Substitutions in an antibody against a Mesorhizobium DUF2283 protein

The starting design is an antibody Fv that sits across the strands of a DUF2283 domain-containing protein from Mesorhizobium. All structures and effects described here come from prediction and may not reflect real binding.

Target: MRRTTKALPFVPTEIHVSTFEDEKGLLGILSIQTTEGILDLALDLTTADAVANAVKEIRSKLAPER

Starting design: VH: QVQLVESGAEVKKPGSSVKVSCKASGGSLRGYVVSWVRQAPGQGPEWMGGILPIYGRSKYAPKFQGRVTITADDFAGTVYMELSSLRSEDTAMYYCAKPEEGTSIYIMDVWGKGTTVTVSS VL: QSVLTQPPSVSAAPGQKVTISCSGSSSNIGRILVSWYQQLPGTAPKLLIYDNNKRASGIPDRFSGSKSGTSATLGITGLQTGDEADYYCGTVDISQNALPVFGGGTKLTVL

The two are predicted to dock like this:
Amino acid sequence: MRRTTKALPFVPTEIHVSTFEDEKGLLGILSIQTTEGILDLALDLTTADAVANAVKEIRSKLAPER
Amino acid sequence: QVQLVESGAEVKKPGSSVKVSCKASGGSLRGYVVSWVRQAPGQGPEWMGGILPIYGRSKYAPKFQGRVTITADDFAGTVYMELSSLRSEDTAMYYCAKPEEGTSIYIMDVWGKGTTVTVSS
Amino acid sequence: QSVLTQPPSVSAAPGQKVTISCSGSSSNIGRILVSWYQQLPGTAPKLLIYDNNKRASGIPDRFSGSKSGTSATLGITGLQTGDEADYYCGTVDISQNALPVFGGGTKLTVL
């Protein structure tokens, strides 16, 4: 379904993680509950590192003295 | 839009295994967790495990870890659940279920009709 | 034994209102969104409510959901005899790798 105009940012209300696995490895699920619904992200190690680094950068900008 | 159909009812002896299939029609399973849920007579649903077919990766409830195996065949649009070391307490209705688009991976919006597994000697 | 606790049964007359409670914990209902399912006799469960208070497609607005603390409530107004069913709450318990859990069910009788 296409949005009619521009969307507001989603606001997280709860975040949790889980994993799925087979014999050869793990897959992470980052679940973000928001005011607009739930976002479930499938993350392998590479994409998990990318998300972690992006979030770290945001945190650094929000609280530089910390 | 997507419909799920489990394989036919089974009668099994204690100590044996059962493998139930869940076939999708009218859409793809690739972007969804497909769950297996059982329901013993007079009891509530019980989540056994689920699979992300696009990744072939599964997750199991602790109660069933070691006895249940969930797999997928992407080209056939089919998910399987195999339960081993069967006992009389495993007599139940077994369902496959999945979310619709735009919901959480654990919301069970689309359910199959269910299939009965009866374990008796 | 169910992680989520529901009363075993409730009843009310046609046209009346009923509520069905679901009690959980801080590792499930307290933090994670709640769903409700209806199971008519001889059928598979059917999603009624998701994300605490959103109605699934085709569900009339006389079905409603809410949550407070570690408890959730399903409300049904304008009861009809066709509402006789078992009702289950569901959520995810995050204490063990995000495990889907259900209540033991509530049988609704419309008298």

The prefixes H: and L: mark the antibody's heavy and light chains, each numbered sequentially; unprefixed residues belong to the target. CDR-H2 covers Phe20 to Leu27, CDR-H3 reaches Ile29, Ile38 and Asp40, and the light chain meets Glu14, His16, Ser18, Thr19, Gln33 and Ile38. Each mutant is built on and compared with the template, the best design so far.

1. Q: H:Tyr55 rests on Leu27 and Ala42, and H:Tyr106 grazes Ser18 and Phe20. What does H:p.Tyr55Ser + H:p.Tyr106Trp do? A: The mutant is expected to be a weaker binder. H:Trp106 packs against Phe20, but H:Ser55 only skims Leu27. Uncovering that hydrophobic patch may cost more than tryptophan adds.

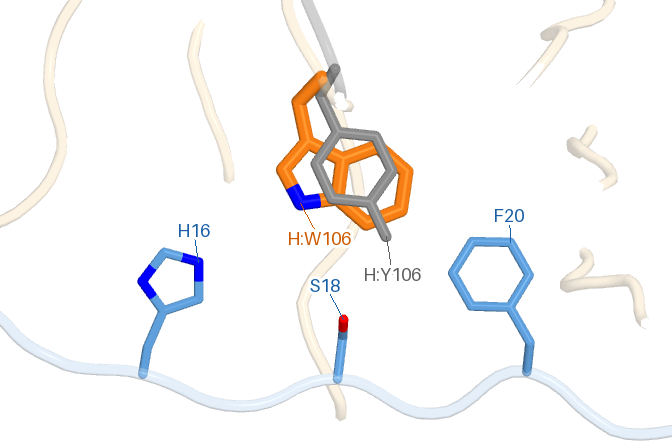
H:p.Tyr106Trp beside His16, Ser18 and Phe20, with the old side chain gray, the new one orange and target residues blue. In every panel, a dashed line is a polar contact in that particular model; the discussion ignores those that don't recur across predictions.

2. Q: H:Arg57 lies over Phe20 and Leu27, salt-bridges Asp22 and hydrogen-bonds to the Gly25 backbone. H:Ser104 and L:Leu33 touch Ile38, the latter also Gln33. How does H:p.Arg57Met + H:p.Ser104Ile + L:p.Leu33Phe fare? A: A much weaker binder is expected, with no reliable placement on the target. Larger side chains may crowd Ile38, though no substitution is tested alone.

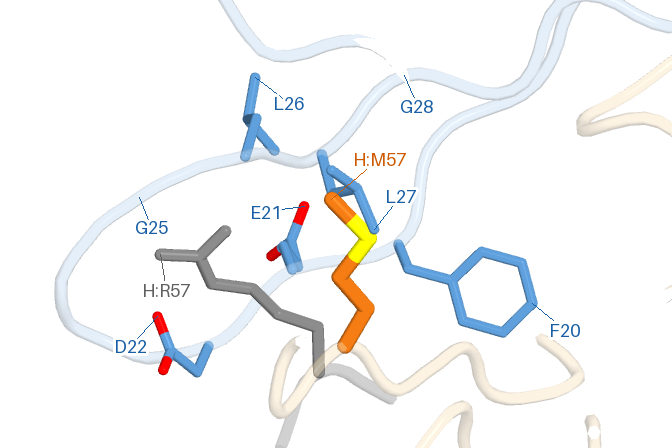
H:p.Arg57Met overlaid on the template's pose, near Phe20, Asp22 and Leu27.

3. Q: H:Val34 makes no lasting target contact, while H:Leu52 brushes Phe20, Leu27 and Ile29. What follows from H:p.Val34Ile + H:p.Leu52Ile? A: This mutant is expected to be a stronger binder and becomes the template. H:Ile52 settles against Phe20, perhaps because its branching fits the ring better. H:Ile34 stays off the target but could contribute indirectly.

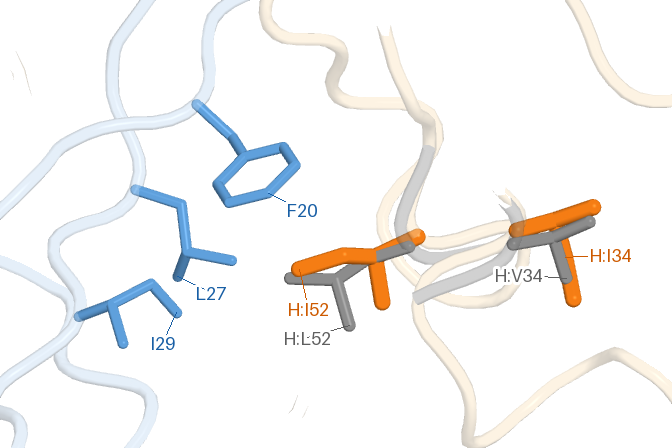
H:p.Leu52Ile and H:p.Val34Ile with Phe20, Leu27 and Ile29.

4. Q: L:Arg31 salt-bridges Glu14, and its backbone bonds to Gln33; L:Lys54 skims Glu36 and Gly37. What about L:p.Arg31Tyr + L:p.Lys54Arg? A: Expect a far weaker binder. Its position on the target is uncertain. Tyrosine cannot complement the charge of Glu14, a likelier cause than the conservative lysine-to-arginine exchange.

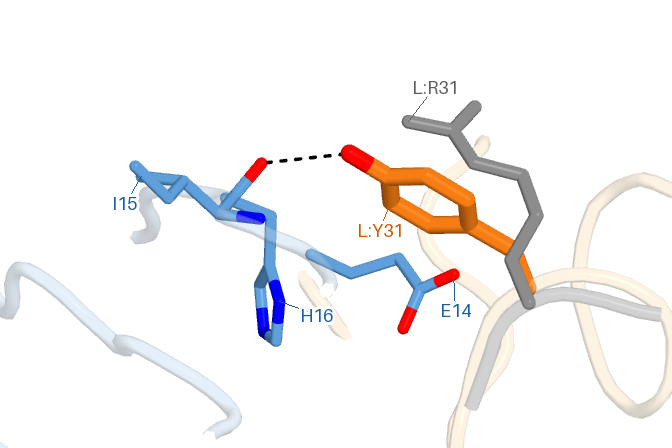
L:p.Arg31Tyr beside Glu14, Ile15 and His16.

5. Q: H:Gly31 has no stable target contact, and H:Arg57 spans Phe20 to Leu27, pairing with Asp22. Where does H:p.Gly31Asn + H:p.Arg57Lys lead? A: It gives what is expected to be a stronger binder, and both substitutions carry forward. H:Lys57 keeps the salt bridge and the Gly25 backbone bond, H:Lys59 gains a hydrogen bond to Ser18, and H:Asn31 stays clear of the target. Such similar contacts leave the gain largely unexplained.

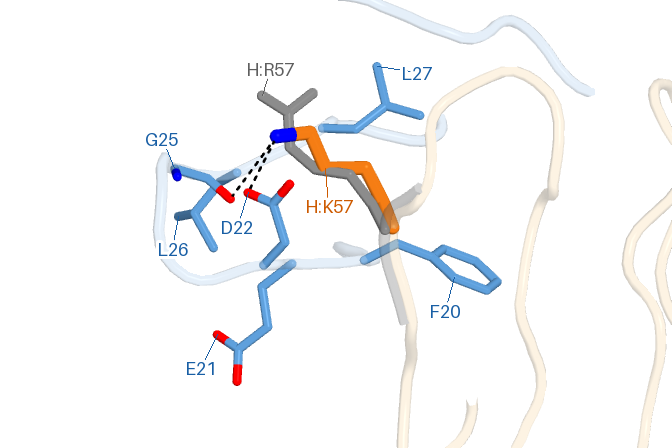
H:p.Arg57Lys among Phe20, Asp22, Gly25 and Leu27.

6. Q: H:Lys57 pairs with Asp22, while L:Asn97 touches Ser18 and hydrogen-bonds to Thr19. What is the effect of H:p.Lys57Arg + L:p.Asn97Asp? A: The pair is expected to make a weaker binder. H:Arg57 keeps the salt bridge but moves its backbone bond from Gly25 to Leu26, and H:Lys59 releases Ser18. L:Asp97 preserves the Thr19 bonds, although its charge may be costly to bury.

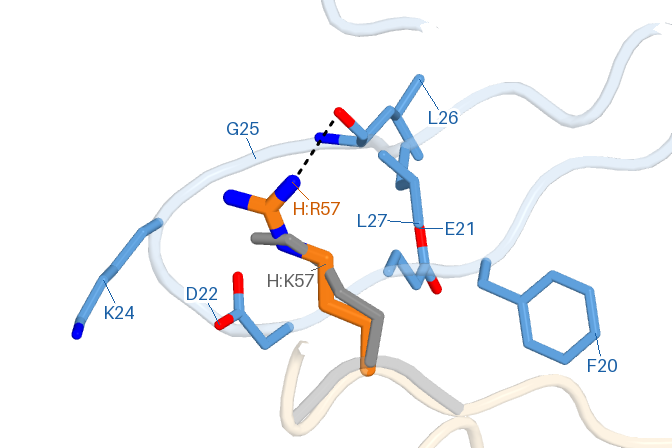
H:p.Lys57Arg near Asp22, Gly25 and Leu26.

7. Q: H:Ser104 sits against Ile38, and L:Asp51 lightly touches Gly37 and Ile38. How does H:p.Ser104Asn + L:p.Asp51Leu compare? A: It is expected to be a much weaker binder. No dependable complex emerges, so the cause is unclear; both substitutions alter the surface facing Ile38 and may spoil its fit.

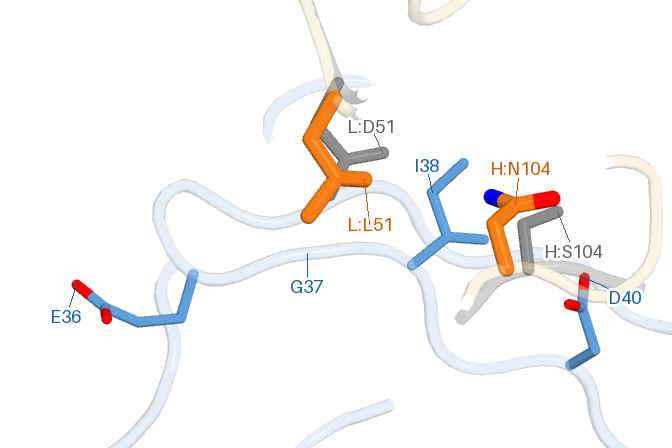
H:p.Ser104Asn and L:p.Asp51Leu overlaid on the template's pose, near Gly37, Ile38 and Asp40.

8. Q: H:Ser58 bonds backbone to backbone with Glu21, H:Ser104 touches Ile38, and H:Ile105 contacts Asp40, including a hydrogen bond from its backbone. What happens with H:p.Ser58Met + H:p.Ser104Asn + H:p.Ile105Thr? A: A far weaker binder is expected, without a settled pose. H:Asn104 recurs from mutant 7 and is a suspect, but either companion could disturb a backbone anchor.

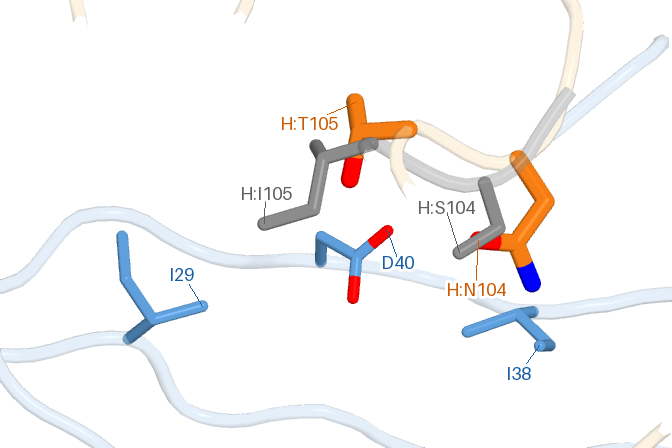
H:p.Ile105Thr and H:p.Ser104Asn overlaid on the template's pose, with Ile29, Ile38 and Asp40.

9. Q: L:Asp51 grazes Gly37 and Ile38, L:Asn97 bonds to Thr19, and L:Ala98 brushes His16 and Ser18. What comes of L:p.Asp51Glu + L:p.Asn97Ser + L:p.Ala98Gln? A: This one is expected to be a much weaker binder. L:Gln98 packs against Val17 and bonds to the Ser18 backbone, and L:Glu51 remains peripheral. L:Ser97 loses hold of the target, suggesting that serine is too short to replace asparagine here.

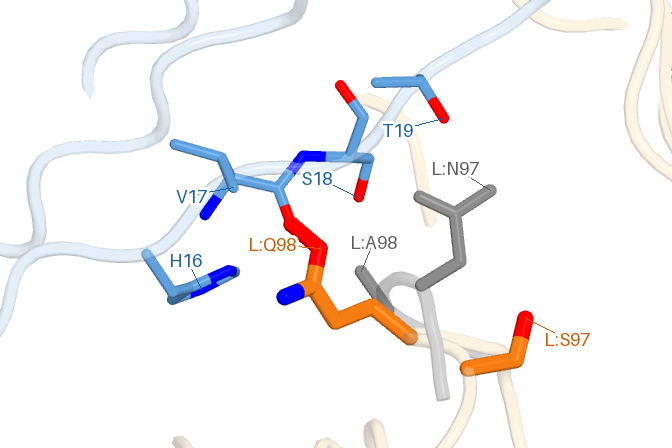
L:p.Ala98Gln and L:p.Asn97Ser along His16, Val17, Ser18 and Thr19.

10. Q: H:Ser58 and H:Gly102 make backbone-to-backbone bonds with Glu21 and Arg2 respectively; L:Ile32 skims Glu14, His16 and Gln33. How about H:p.Ser58Asn + H:p.Gly102Leu + L:p.Ile32Val? A: Expect a far weaker binder, with no trustworthy binding orientation. Glycine allows backbone angles that leucine disfavors, so CDR-H3 may be distorted, though the other substitutions could share responsibility.

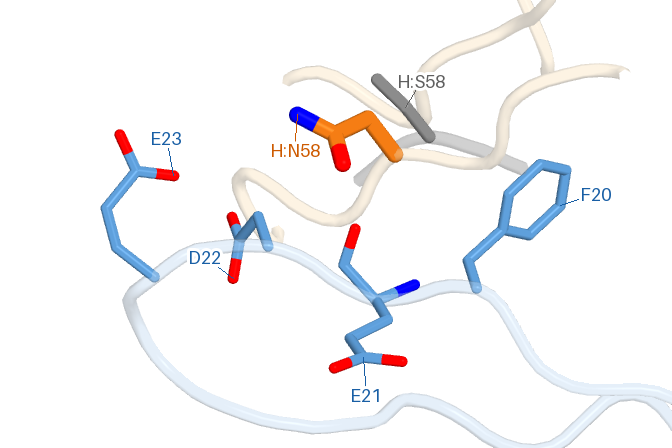
H:p.Ser58Asn beside Phe20, Glu21, Asp22 and Glu23.

11. Q: H:Gly50 just reaches Phe20, while H:Glu100 and H:Asp109 make no lasting target contact. What does H:p.Gly50Ala + H:p.Glu100Gly + H:p.Asp109Ala bring? A: A stronger binder is expected, and it becomes the template. H:Ala50 and H:Ile105 now press on Phe20 as H:Val33 and H:Tyr106 leave it, and H:Tyr106 replaces H:Lys59 in bonding to Ser18. The added methyl may fill a gap, while removing the acids may reshape CDR-H3 or ease repulsion from this acidic face.

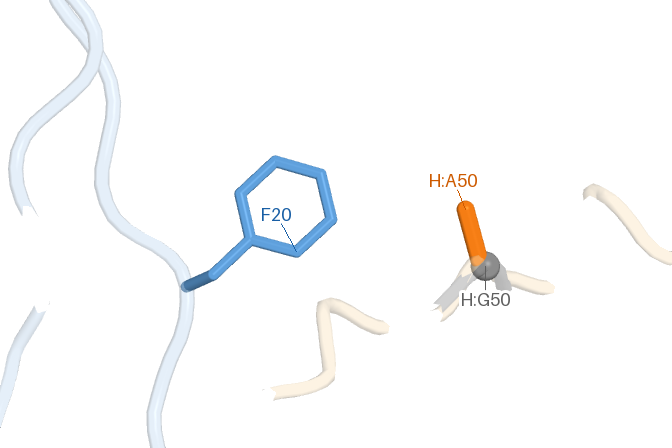
H:p.Gly50Ala next to Phe20.

12. Q: H:Ile52 leans on Phe20, and L:Ala98 grazes His16, Val17 and Ser18. How does H:p.Ile52Met + L:p.Ala98His perform? A: The result is expected to be a weaker binder. H:Met52 extends to Leu27 and Ile29, and L:His98 meets His16 and Ser18, but H:Tyr106 loses its Ser18 bond. The extra bulk may shift neighbors out of place.

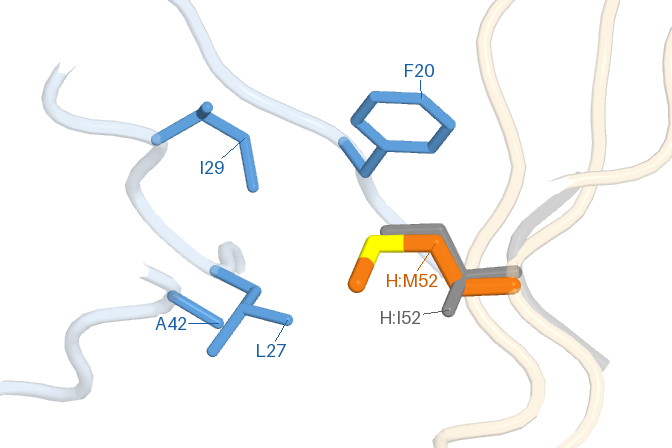
H:p.Ile52Met with Phe20, Leu27, Ile29 and Ala42.

13. Q: H:Lys57 pairs with Asp22 and the Gly25 backbone, H:Ser58 bonds to Glu21, and L:Leu99 has no regular target contact. What follows from H:p.Lys57Met + H:p.Ser58Thr + L:p.Leu99Val? A: An about equally strong binder is expected, so the template stays. H:Met57 retains the packing without the polar bonds, and H:Thr58 adds a hydrogen bond to the Glu21 backbone. The salt bridge seems dispensable or compensated here, so methionine alone is unlikely to explain mutant 2.

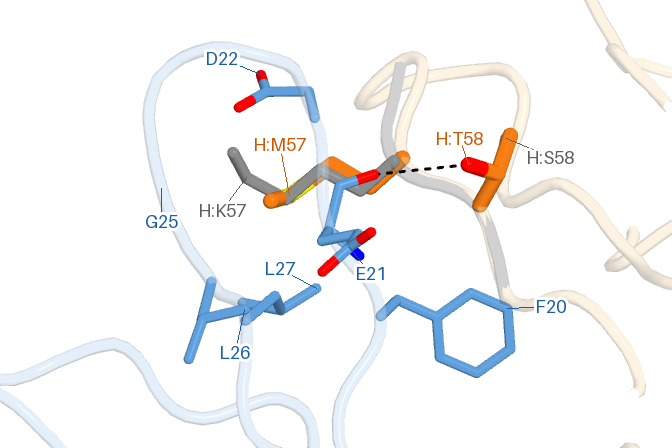
H:p.Lys57Met and H:p.Ser58Thr near Phe20, Glu21, Asp22 and Leu27.

14. Q: H:Ala50 contacts Phe20, H:Ile51 grazes it, and H:Ser104 touches Ile38. What does H:p.Ala50Pro + H:p.Ile51Arg + H:p.Ser104Arg do? A: It is expected to be a much weaker binder and cannot be placed reliably. Proline and a new charge may disrupt the strand leading into CDR-H2, and H:Arg104 may fit poorly beside Ile38.

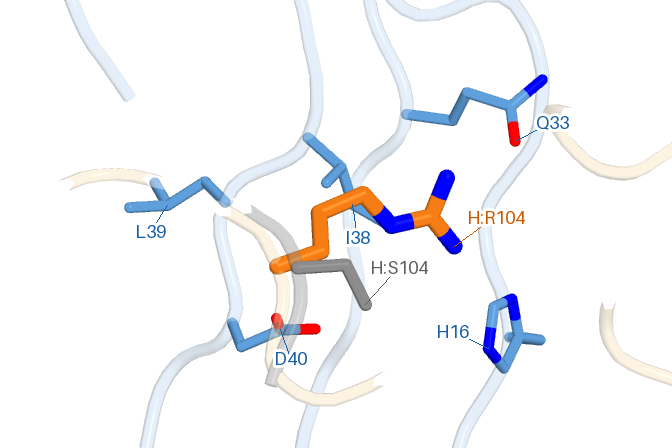
H:p.Ser104Arg overlaid on the template's pose, near Gln33, Ile38 and Asp40.

15. Q: H:Ser104 touches Ile38, framework residue L:Tyr50 has no stable target contact, and L:Asn97 meets Ser18 and the Thr19 backbone. Where does H:p.Ser104His + L:p.Tyr50Asp + L:p.Asn97Gln lead? A: A weaker binder is expected. H:His104 keeps Ile38 and bonds to Asp40, so a larger residue can fit, and L:Asp50 salt-bridges Arg2. However, L:Gln97 only brushes Thr19, H:Ile105 leaves Phe20 and H:Tyr106 releases Ser18, losses that may outweigh the gains.

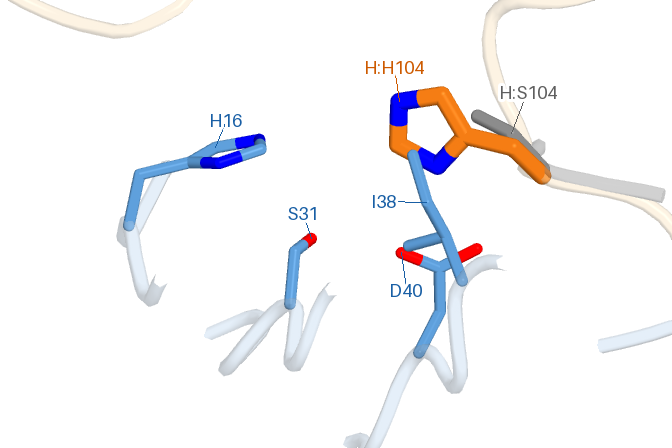
H:p.Ser104His with His16, Ser31, Ile38 and Asp40.

The best design is mutant 11, which carries H:p.Gly31Asn + H:p.Val34Ile + H:p.Gly50Ala + H:p.Leu52Ile + H:p.Arg57Lys + H:p.Glu100Gly + H:p.Asp109Ala. It is expected to be a much stronger binder than the start, with moderate confidence in its predicted interface.

Final design: VH: QVQLVESGAEVKKPGSSVKVSCKASGGSLRNYVISWVRQAPGQGPEWMGAIIPIYGKSKYAPKFQGRVTITADDFAGTVYMELSSLRSEDTAMYYCAKPGEGTSIYIMAVWGKGTTVTVSS VL: QSVLTQPPSVSAAPGQKVTISCSGSSSNIGRILVSWYQQLPGTAPKLLIYDNNKRASGIPDRFSGSKSGTSATLGITGLQTGDEADYYCGTVDISQNALPVFGGGTKLTVL

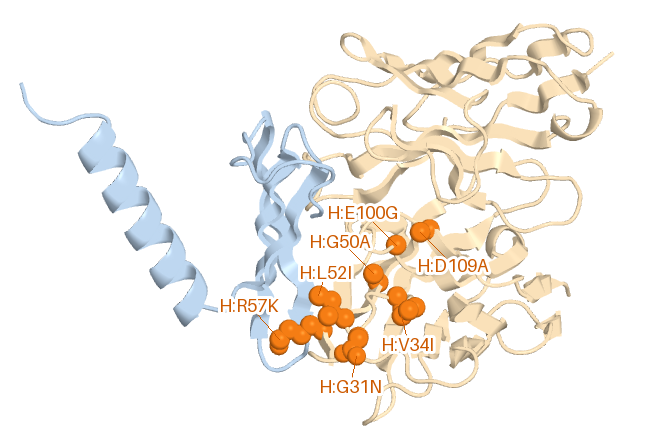
The final complex, target pale blue and antibody pale orange, with side chains that differ from the start as orange spheres.

What does this target want? The predictions favor compact hydrophobic side chains around Phe20 (H:Ala50, H:Ile52, H:Ile105) and an aromatic H:Tyr55 over Leu27 and Ala42. H:57 suits a long side chain, either lysine paired with Asp22 or, in one combination, methionine. They also favor keeping L:Arg31 beside Glu14, L:Asn97 at Thr19, H:Tyr106 at Ser18, and the backbone bonds from H:Ser58 to Glu21, H:Ile105 to Asp40 and L:Leu33 to Gln33.

Avoid replacing H:Ser104 or L:Asn97, or adding bulk simply to gain contacts. Every mutant altered at either position is predicted to be weaker, although each carries other substitutions too.